# Shaping a minibinder against a HEAT repeat protein

The starting design is a 63-residue minibinder that lays two helices against a HEAT repeat domain-containing protein from Ignavibacteriota.

Target sequence: MGHKNDSKLIAEMIQMTKDSEEGGTEEIRNRLEGYLEKESFRVGRYAAITLGKLRMHESLPALLRACSVPELQEVALHSLRLIDGGNIEGTTAKLLREGPESLRREAILTIEKRGIESPEIEAELRKAAGSGEGVSSRMAEQALKRLRNKSYS

Starting binder: MPLTPEEKEKLIRAFLENFEREFPRLIRRVRKTGDPREAIELIEDFAKDQYFEIKTVLEMLRG

Structure prediction before any mutation:
Amino acid sequence: MGHKNDSKLIAEMIQMTKDSEEGGTEEIRNRLEGYLEKESFRVGRYAAITLGKLRMHESLPALLRACSVPELQEVALHSLRLIDGGNIEGTTAKLLREGPESLRREAILTIEKRGIESPEIEAELRKAAGSGEGVSSRMAEQALKRLRNKSYS
Amino acid sequence: MPLTPEEKEKLIRAFLENFEREFPRLIRRVRKTGDPREAIELIEDFAKDQYFEIKTVLEMLRG
């Protein structure tokens, strides 16, 4: 049952990319997000790839959540980069600025793991640290300290 | 439940048809860029896509 279901869903996702290089319908996006979050990690991996190939910008939060799942983290980060035109800095800055607490934490972890450095990221980290709200505020403060230490070297 | 031979053959065919469509697109994009750094990024992105796709397909065929 599991393998036959996975194969069916993977074949469907391969077909979704056949006719388009840009974002599909909201229905396709909702189905892919469901596959990413609720199906096996094999299906989820393919869903992340498909979201990236279709440039599903509305799915950036779902892909960032997938970054906290070890089996999906690498493919999710790859697809985030594809969607944002190879500028993951802009994606994480947007989530820091506009995302809920859980996604702000994921964005900060991504910044630290990838070593992302830009004026935009630094500005958003300062705003998050200054808010004083939640674990993400403390995480942002720590990230800023690492950036300042690096600038002295 | 493992895939039947027919289901495996269908999955392989779908994957191969998709690769045959995508690889020429990569070639055209790389030739069009004129910028070696952009070309490297395009090739690396394609290689990562293929890595994840092939890994998943092989897992399904072996299971």

The binder's first helix runs past the target's Ile14, Thr17, Lys18 and Glu21. Its second crosses Tyr46, Ile49, Val75 and His78, a patch bordered by arginines and lysines. All structures and effects described here come from computation, and none has been measured experimentally.

1. The first substitution is Met60Val, near the end of the second helix, where the methionine reaches the target's His3, Asp6, Ser7, Ile10 and Arg42. Predicted affinity is much higher, and this becomes the current lead. Valine keeps only Asp6 and Ser7, while the binder's Leu11 now meets Ser7 and Ile10. The shorter side chain may let the first helix settle closer.

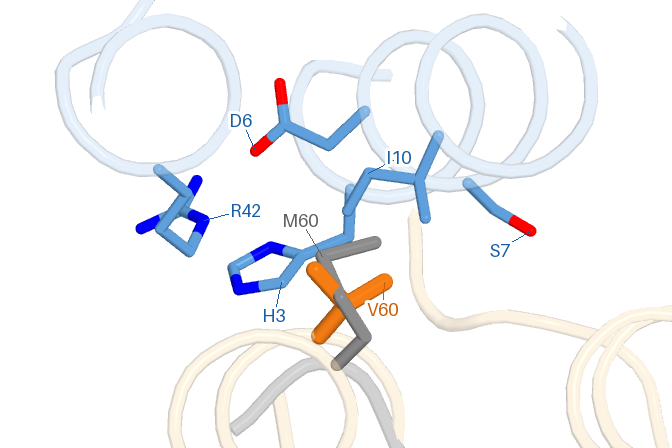
Met60Val beside target His3, Asp6, Ser7, Ile10 and Arg42, with the old side chain gray, the new one orange and target residues blue. Here and below, any dashes link polar atoms that lie close in one sampled model; only those that persist from model to model count as bonds in the text.

2. Next come Asp45Ala, Glu53Asp and Val60Glu. Asp45 pairs with the target's Arg81, Glu53 pairs with its Lys53 and lies on Tyr46 and Ile49, and Val60 touches Asp6 and Ser7. The calculation strongly disfavors the variant, and no reliable pose emerges. A carboxylate beside target Asp6 could be repulsive, though the other substitutions may contribute.

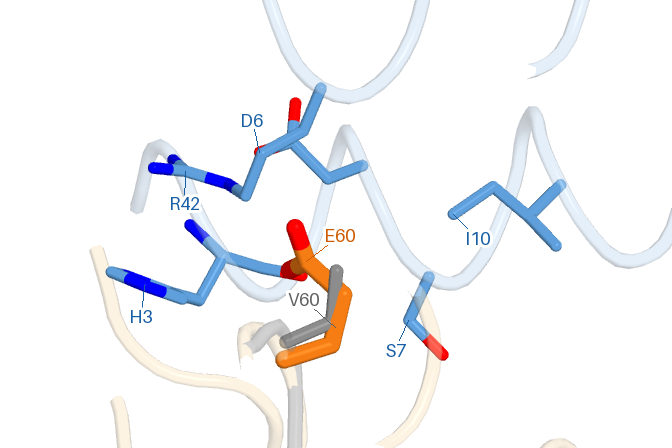
Val60Glu, laid onto the earlier pose, near target Asp6, Ser7 and Ile10.

3. This step combines Met1His, Pro2Lys, Asp45Gln and Thr56Glu. The first two positions lie by the target's Lys4, Asp45 by Arg81 and Leu82, and Thr56 against Arg42 and Tyr46. The result is far inferior by the score and cannot be placed with confidence. One possible cause is that glutamate is too long and polar for the space against Tyr46.

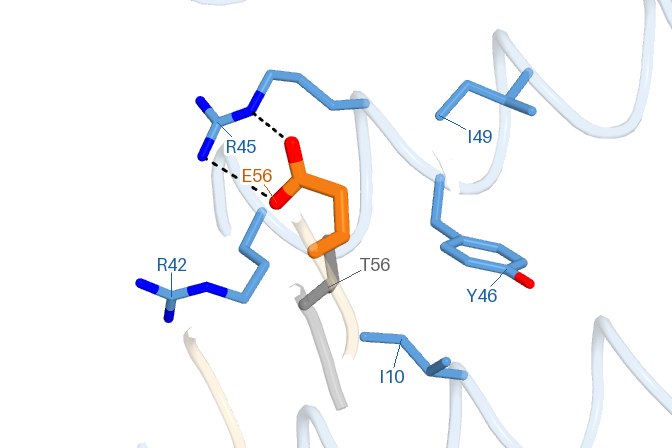
Thr56Glu with target Arg42, Arg45, Tyr46 and Ile49.

4. Met1Arg, Lys48Phe and Phe52Glu alter the contacts with target Lys4, with His78, and with the Ile49, Glu74, Val75 and His78 cluster, respectively. Together they are predicted to weaken binding. Phe48 takes up contacts with that same cluster, but Glu52 leaves His78 and brings its charge close to Glu74. Trading a well-seated ring for a repelled acid probably costs more than the new ring recovers.

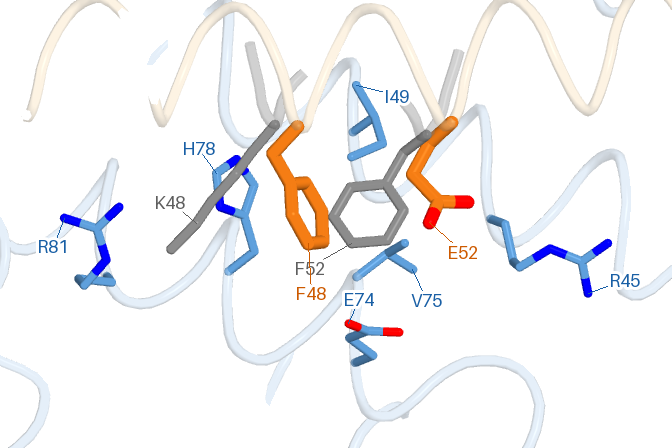
Phe52Glu and Lys48Phe with target Ile49, Glu74, Val75 and His78.

5. Pro2Asp, Leu11Asn, Glu22Arg and Glu53Leu are tried together. Pro2 grazes the target's Lys4, Leu11 rests on Ser7 and Ile10, and both glutamates pair with Lys53. Predicted affinity falls sharply, leaving no trustworthy pose. Target Lys53 loses both acidic partners and has an arginine put in place of one, a plausible cause, as is making position 11 polar.

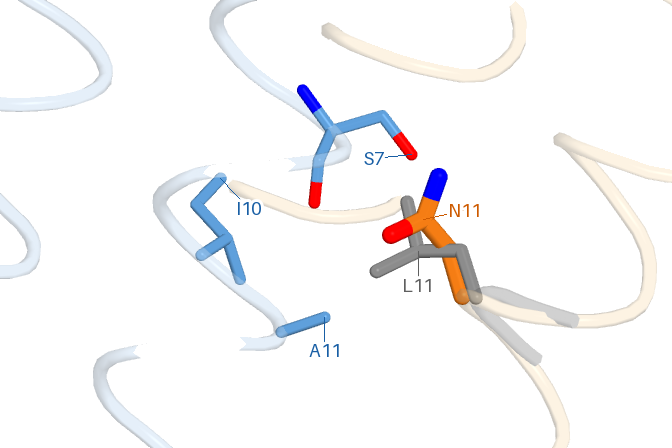
Leu11Asn, laid onto the earlier pose, with target Ser7, Ile10 and Ala11.

6. On the first helix, Asn18Phe replaces a residue lying on target Ile14, and Arg21Lys one that touches Lys18 and hydrogen-bonds to Thr17. The pair is heavily disfavored by the calculation. Phe18 spreads across Ile14, Thr17 and Lys53, Lys21 keeps only Lys18, and the binder's Leu11 leaves Ile10. The bulky ring may displace the helix, but the contacts do not clearly explain so large a drop.

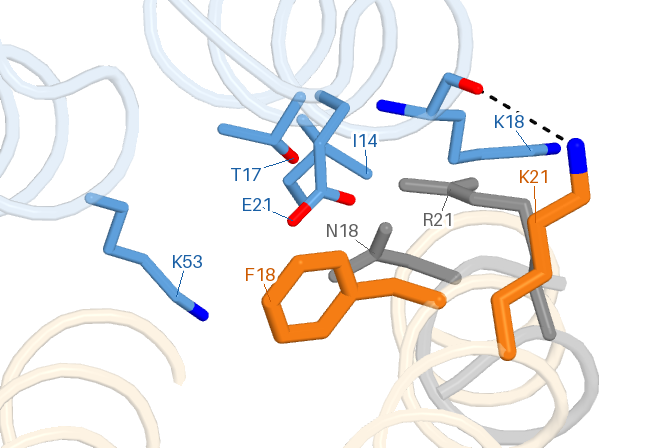
Asn18Phe and Arg21Lys with target Ile14, Thr17, Lys18 and Lys53.

7. Glu7Val, Ala14Gly and Asp45Thr change a salt bridge to target Lys4, a faint contact with Ile14 and a salt bridge to Arg81. By the score this design is much inferior, and its placement is uncertain. Besides the lost charges, glycine, threonine and valine all suit helices less well than the residues they replace, so the binder's fold may suffer.

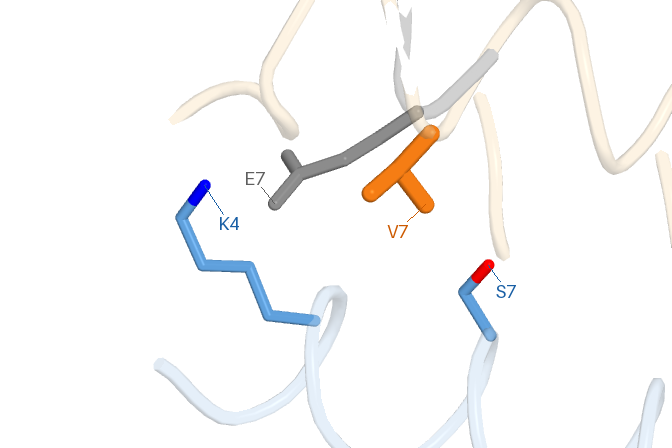
Glu7Val, laid onto the earlier pose, with target Lys4 and Ser7.

8. Asp45Asn is made alone, on the residue that pairs with target Arg81 and touches Leu82. Predicted affinity is essentially unchanged, and the current lead stays. Asparagine keeps Leu82 without the salt bridge, so losing this charge is unlikely by itself to explain steps 2, 3 and 7.

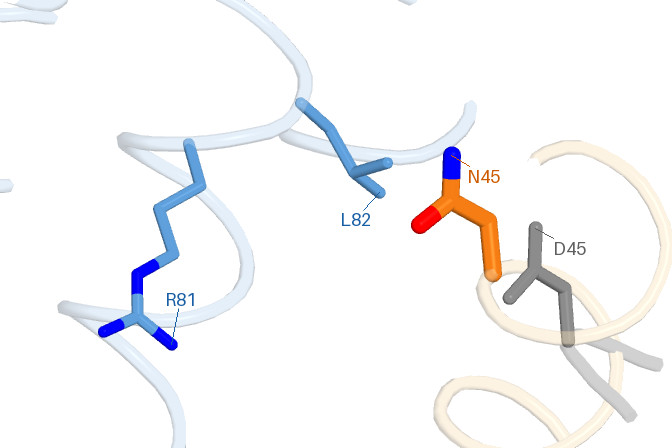
Asp45Asn with target Arg81 and Leu82.

9. Ala14Leu enlarges a residue just brushing target Ile14, and Glu53Leu replaces the acid that lies on Tyr46 and Ile49 and pairs with Lys53. The calculation favors the pair, and both are carried forward. Leu14 reaches target Ala11, Leu53 keeps Tyr46 and Ile49, and the binder's Arg25 and Arg28 engage Glu21. Leucine plausibly suits these nonpolar surfaces, though the credit cannot be divided. Unlike in step 5, the binder still has Glu22 to offer target Lys53.

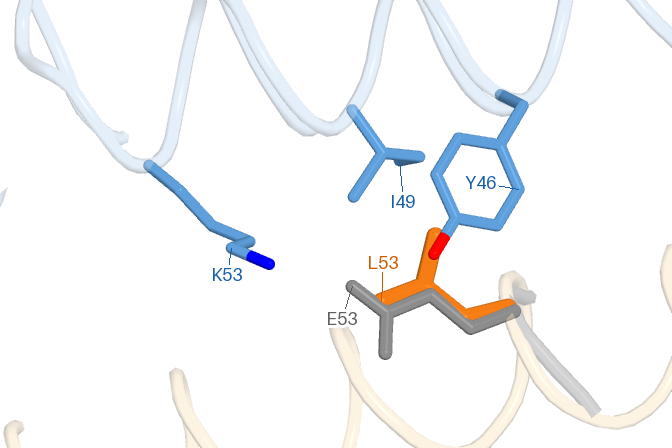
Glu53Leu with target Tyr46, Ile49 and Lys53.

10. The substitutions here are Met1Asp, Asp49Thr and Phe52Tyr. Met1 touches the target's Met1 and Lys4, Asp49 meets Ile49, Lys53 and His78, and Phe52 sits in the cluster around Val75. The set is predicted to strengthen binding and becomes the current lead. Tyr52 retains the ring's contacts and adds a hydrogen bond to Glu74, Thr49 still bonds to His78, and Asp1 bonds to the backbone of His3. Added polar contacts on top of preserved ring packing probably account for the gain.

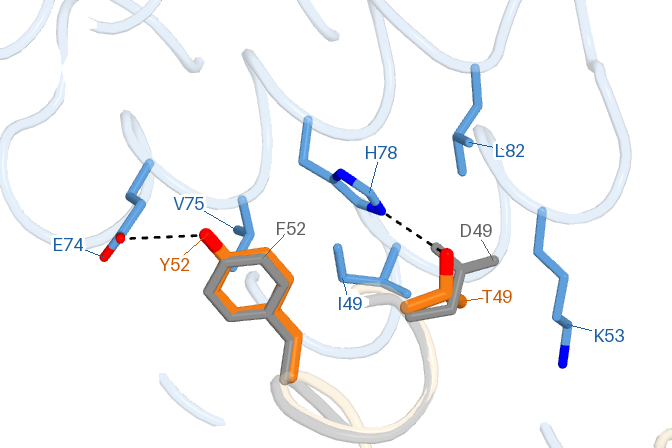
Phe52Tyr and Asp49Thr, with the old binder laid onto the new pose, among target Ile49, Lys53, Glu74, Val75 and His78.

11. Arg29Lys and Asp45Glu each conserve a charge, the arginine currently paired with target Glu21 and the aspartate with Lys113. The score is about level, and neither is kept. Lys29 makes no lasting contact, while Glu45 switches to Arg55 and stays on Leu82. These salt bridges appear dispensable or interchangeable.

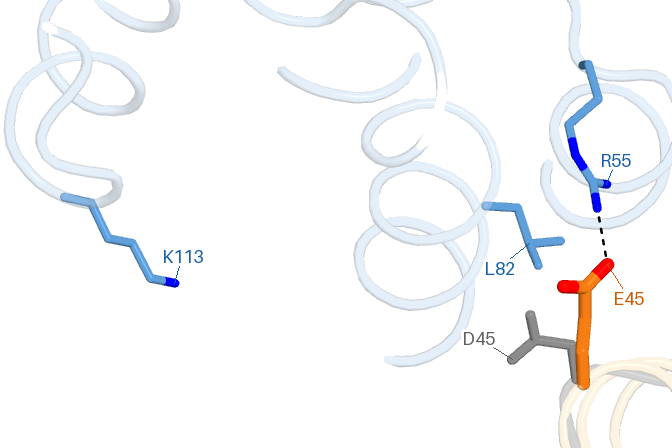
Asp45Glu with target Arg55, Leu82 and Lys113.

12. Glu17Asp, Phe19Thr and Arg37Val affect residues with no consistent target contact. The calculation shows no real preference, so the current lead stands. The replacements also stay clear of the target, which probably explains the indifference.

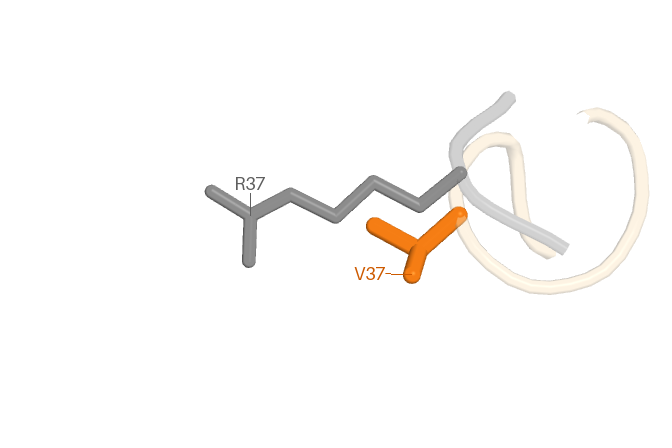
Arg37Val, with no target residue close enough to be drawn.

13. This step brings Leu3Lys, Glu22Trp and Arg25Asp. Leu3 lies on target His3 and Ser7, Glu22 pairs with Lys53, and Arg25 binds Glu21 and the backbone of Lys18 and Ser20. Predicted affinity is far lower. Lys3 and Asp25 disengage, and Trp22 rests on Lys53 and Leu54 with no salt bridge. The likely trouble is lost charge complementarity, with an acid now placed toward target Glu21.

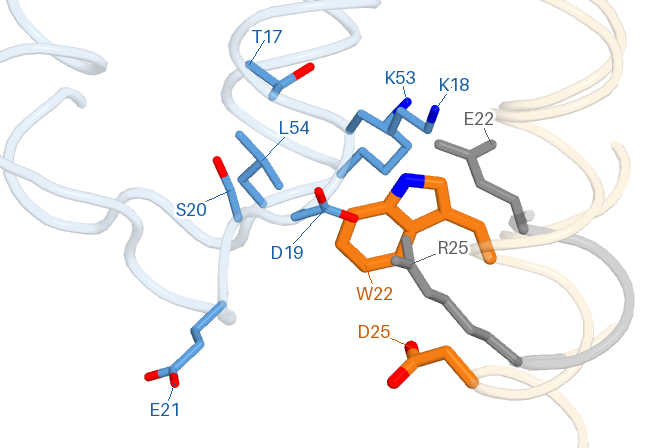
Glu22Trp and Arg25Asp with target Lys18, Ser20, Glu21, Lys53 and Leu54.

14. Arg21Tyr, Arg25Lys, Lys48Ser and Thr56Val come together. The arginines contact the target's Lys18 to Glu21 stretch, Lys48 touches His78 close to Arg81, and Thr56 lies on Arg42 and Tyr46. This design is superior by the score, and all four are carried forward. Tyr21 hydrogen-bonds to Glu21, Lys25 keeps the salt bridge there, Ser48 bonds to His78, and Val56 keeps threonine's neighbors. The binder's Tyr52 also reaches Glu106. Relief of repulsion near Arg81 and a less polar surface against Tyr46 may both help.

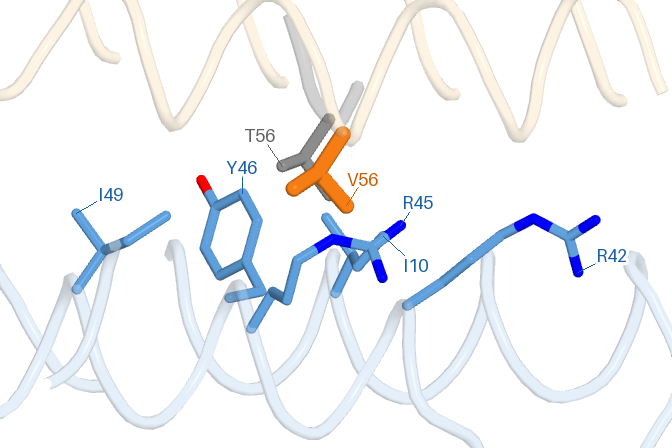
Thr56Val with target Arg42, Arg45, Tyr46 and Ile49.

15. With Pro2Met, Glu22Gly, Glu41Arg and Tyr52Phe, the affected contacts are a backbone hydrogen bond to target Lys4, salt bridges to Lys53 and Lys113, and the hydroxyl's bonds to Glu74 and Glu106. The combination is predicted to weaken binding. All those interactions disappear, and Arg41 approaches the like charge of Arg55. Phe52 packs as before, so the cost seems to lie mainly in polar interactions.

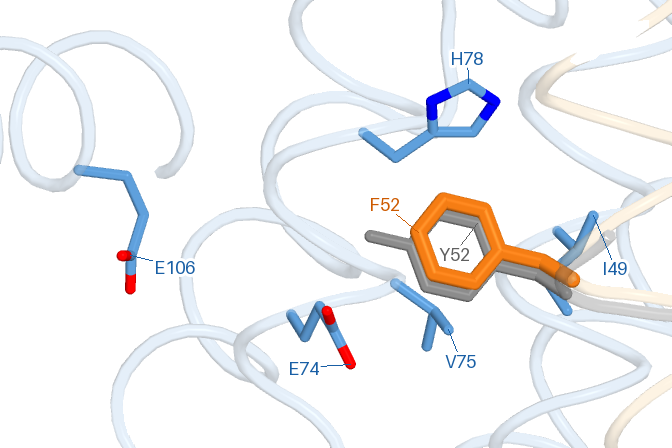
Tyr52Phe with target Ile49, Glu74, Val75, His78 and Glu106.

16. Glu7Gln, Lys25Arg, Glu41Asn and Leu53Ala change the partners of target Lys4, Glu21, Lys113, and Tyr46 with Ile49, respectively. Predicted affinity hardly moves, and the variant is not adopted. Arg25 preserves its salt bridge, the two amides lose theirs, and Ala53 touches only Tyr46. New contacts from the binder's Tyr21 and Glu22 to Thr17 may compensate, or the lost ones may matter little.

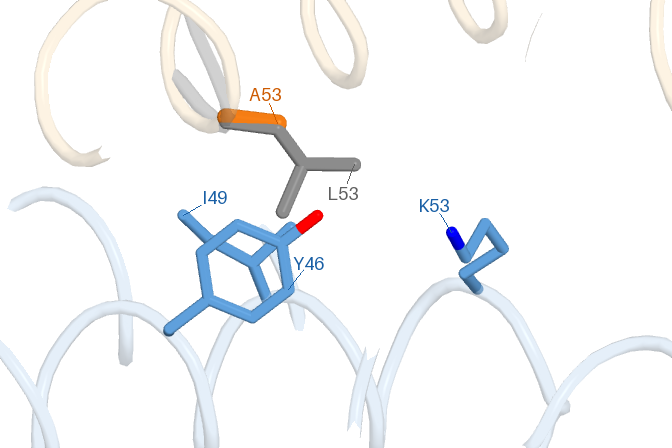
Leu53Ala with target Tyr46, Ile49 and Lys53.

17. Glu22Thr and Glu41Lys replace the acids paired with target Lys53 and Lys113. The calculation disfavors the change. Thr22 only skims Lys53, Lys41 has no stable partner, and the binder's Tyr21 loses its bond to Glu21. Since a neutral residue at 41 was tolerated in step 16, the likelier causes are the loss of Glu22 or the positive charge at 41.

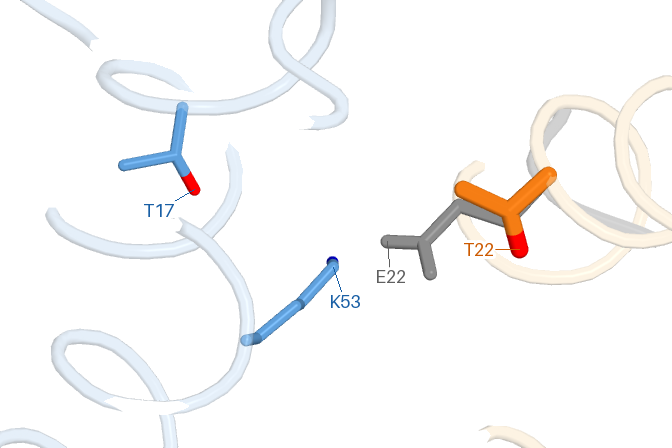
Glu22Thr with target Thr17 and Lys53.

The best design is the one from step 14, which also carries the substitutions of steps 1, 9 and 10. Its interface is confidently modelled, and its predicted affinity is far higher than the starting design's.

Final binder: DPLTPEEKEKLIRLFLENFEYEFPKLIRRVRKTGDPREAIELIEDFASTQYYLIKVVLEVLRG

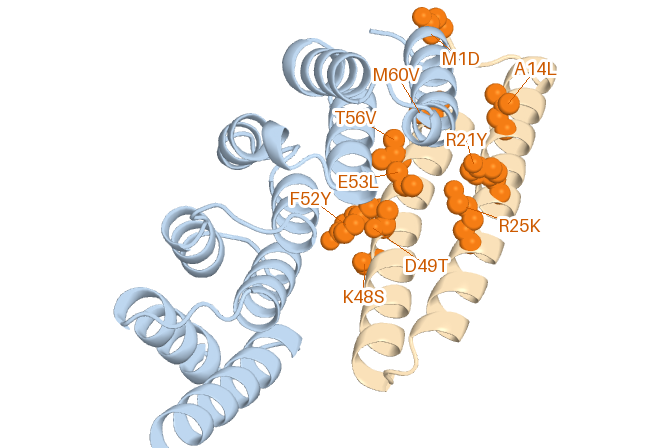
The final complex, with the target pale blue, the binder pale orange and side chains that differ from the start as orange spheres.

For this target, the predictions favor an interface centered on an aromatic residue at binder position 52, preferably a tyrosine that covers target Ile49, Val75 and His78 and bonds to Glu74 and Glu106. Small hydroxyl side chains suit 48 and 49, beside target His78 and Lys53. Modest nonpolar residues suit 53 and 56, against Tyr46, and valine is preferred to methionine at 60, the only gain traced to a single substitution.

On the first helix, the predictions favor glutamate at 22 for target Lys53, and tyrosine at 21 with a basic residue at 25 for target Glu21. Every variant lacking Glu22 is disfavored, although each has other changes too. The charge at 45 appears optional. On the evidence of combined substitutions, the things to avoid are acids at 25, 52, 56 and 60, positive charge at 22 or 41, and possibly a bulky ring at 18.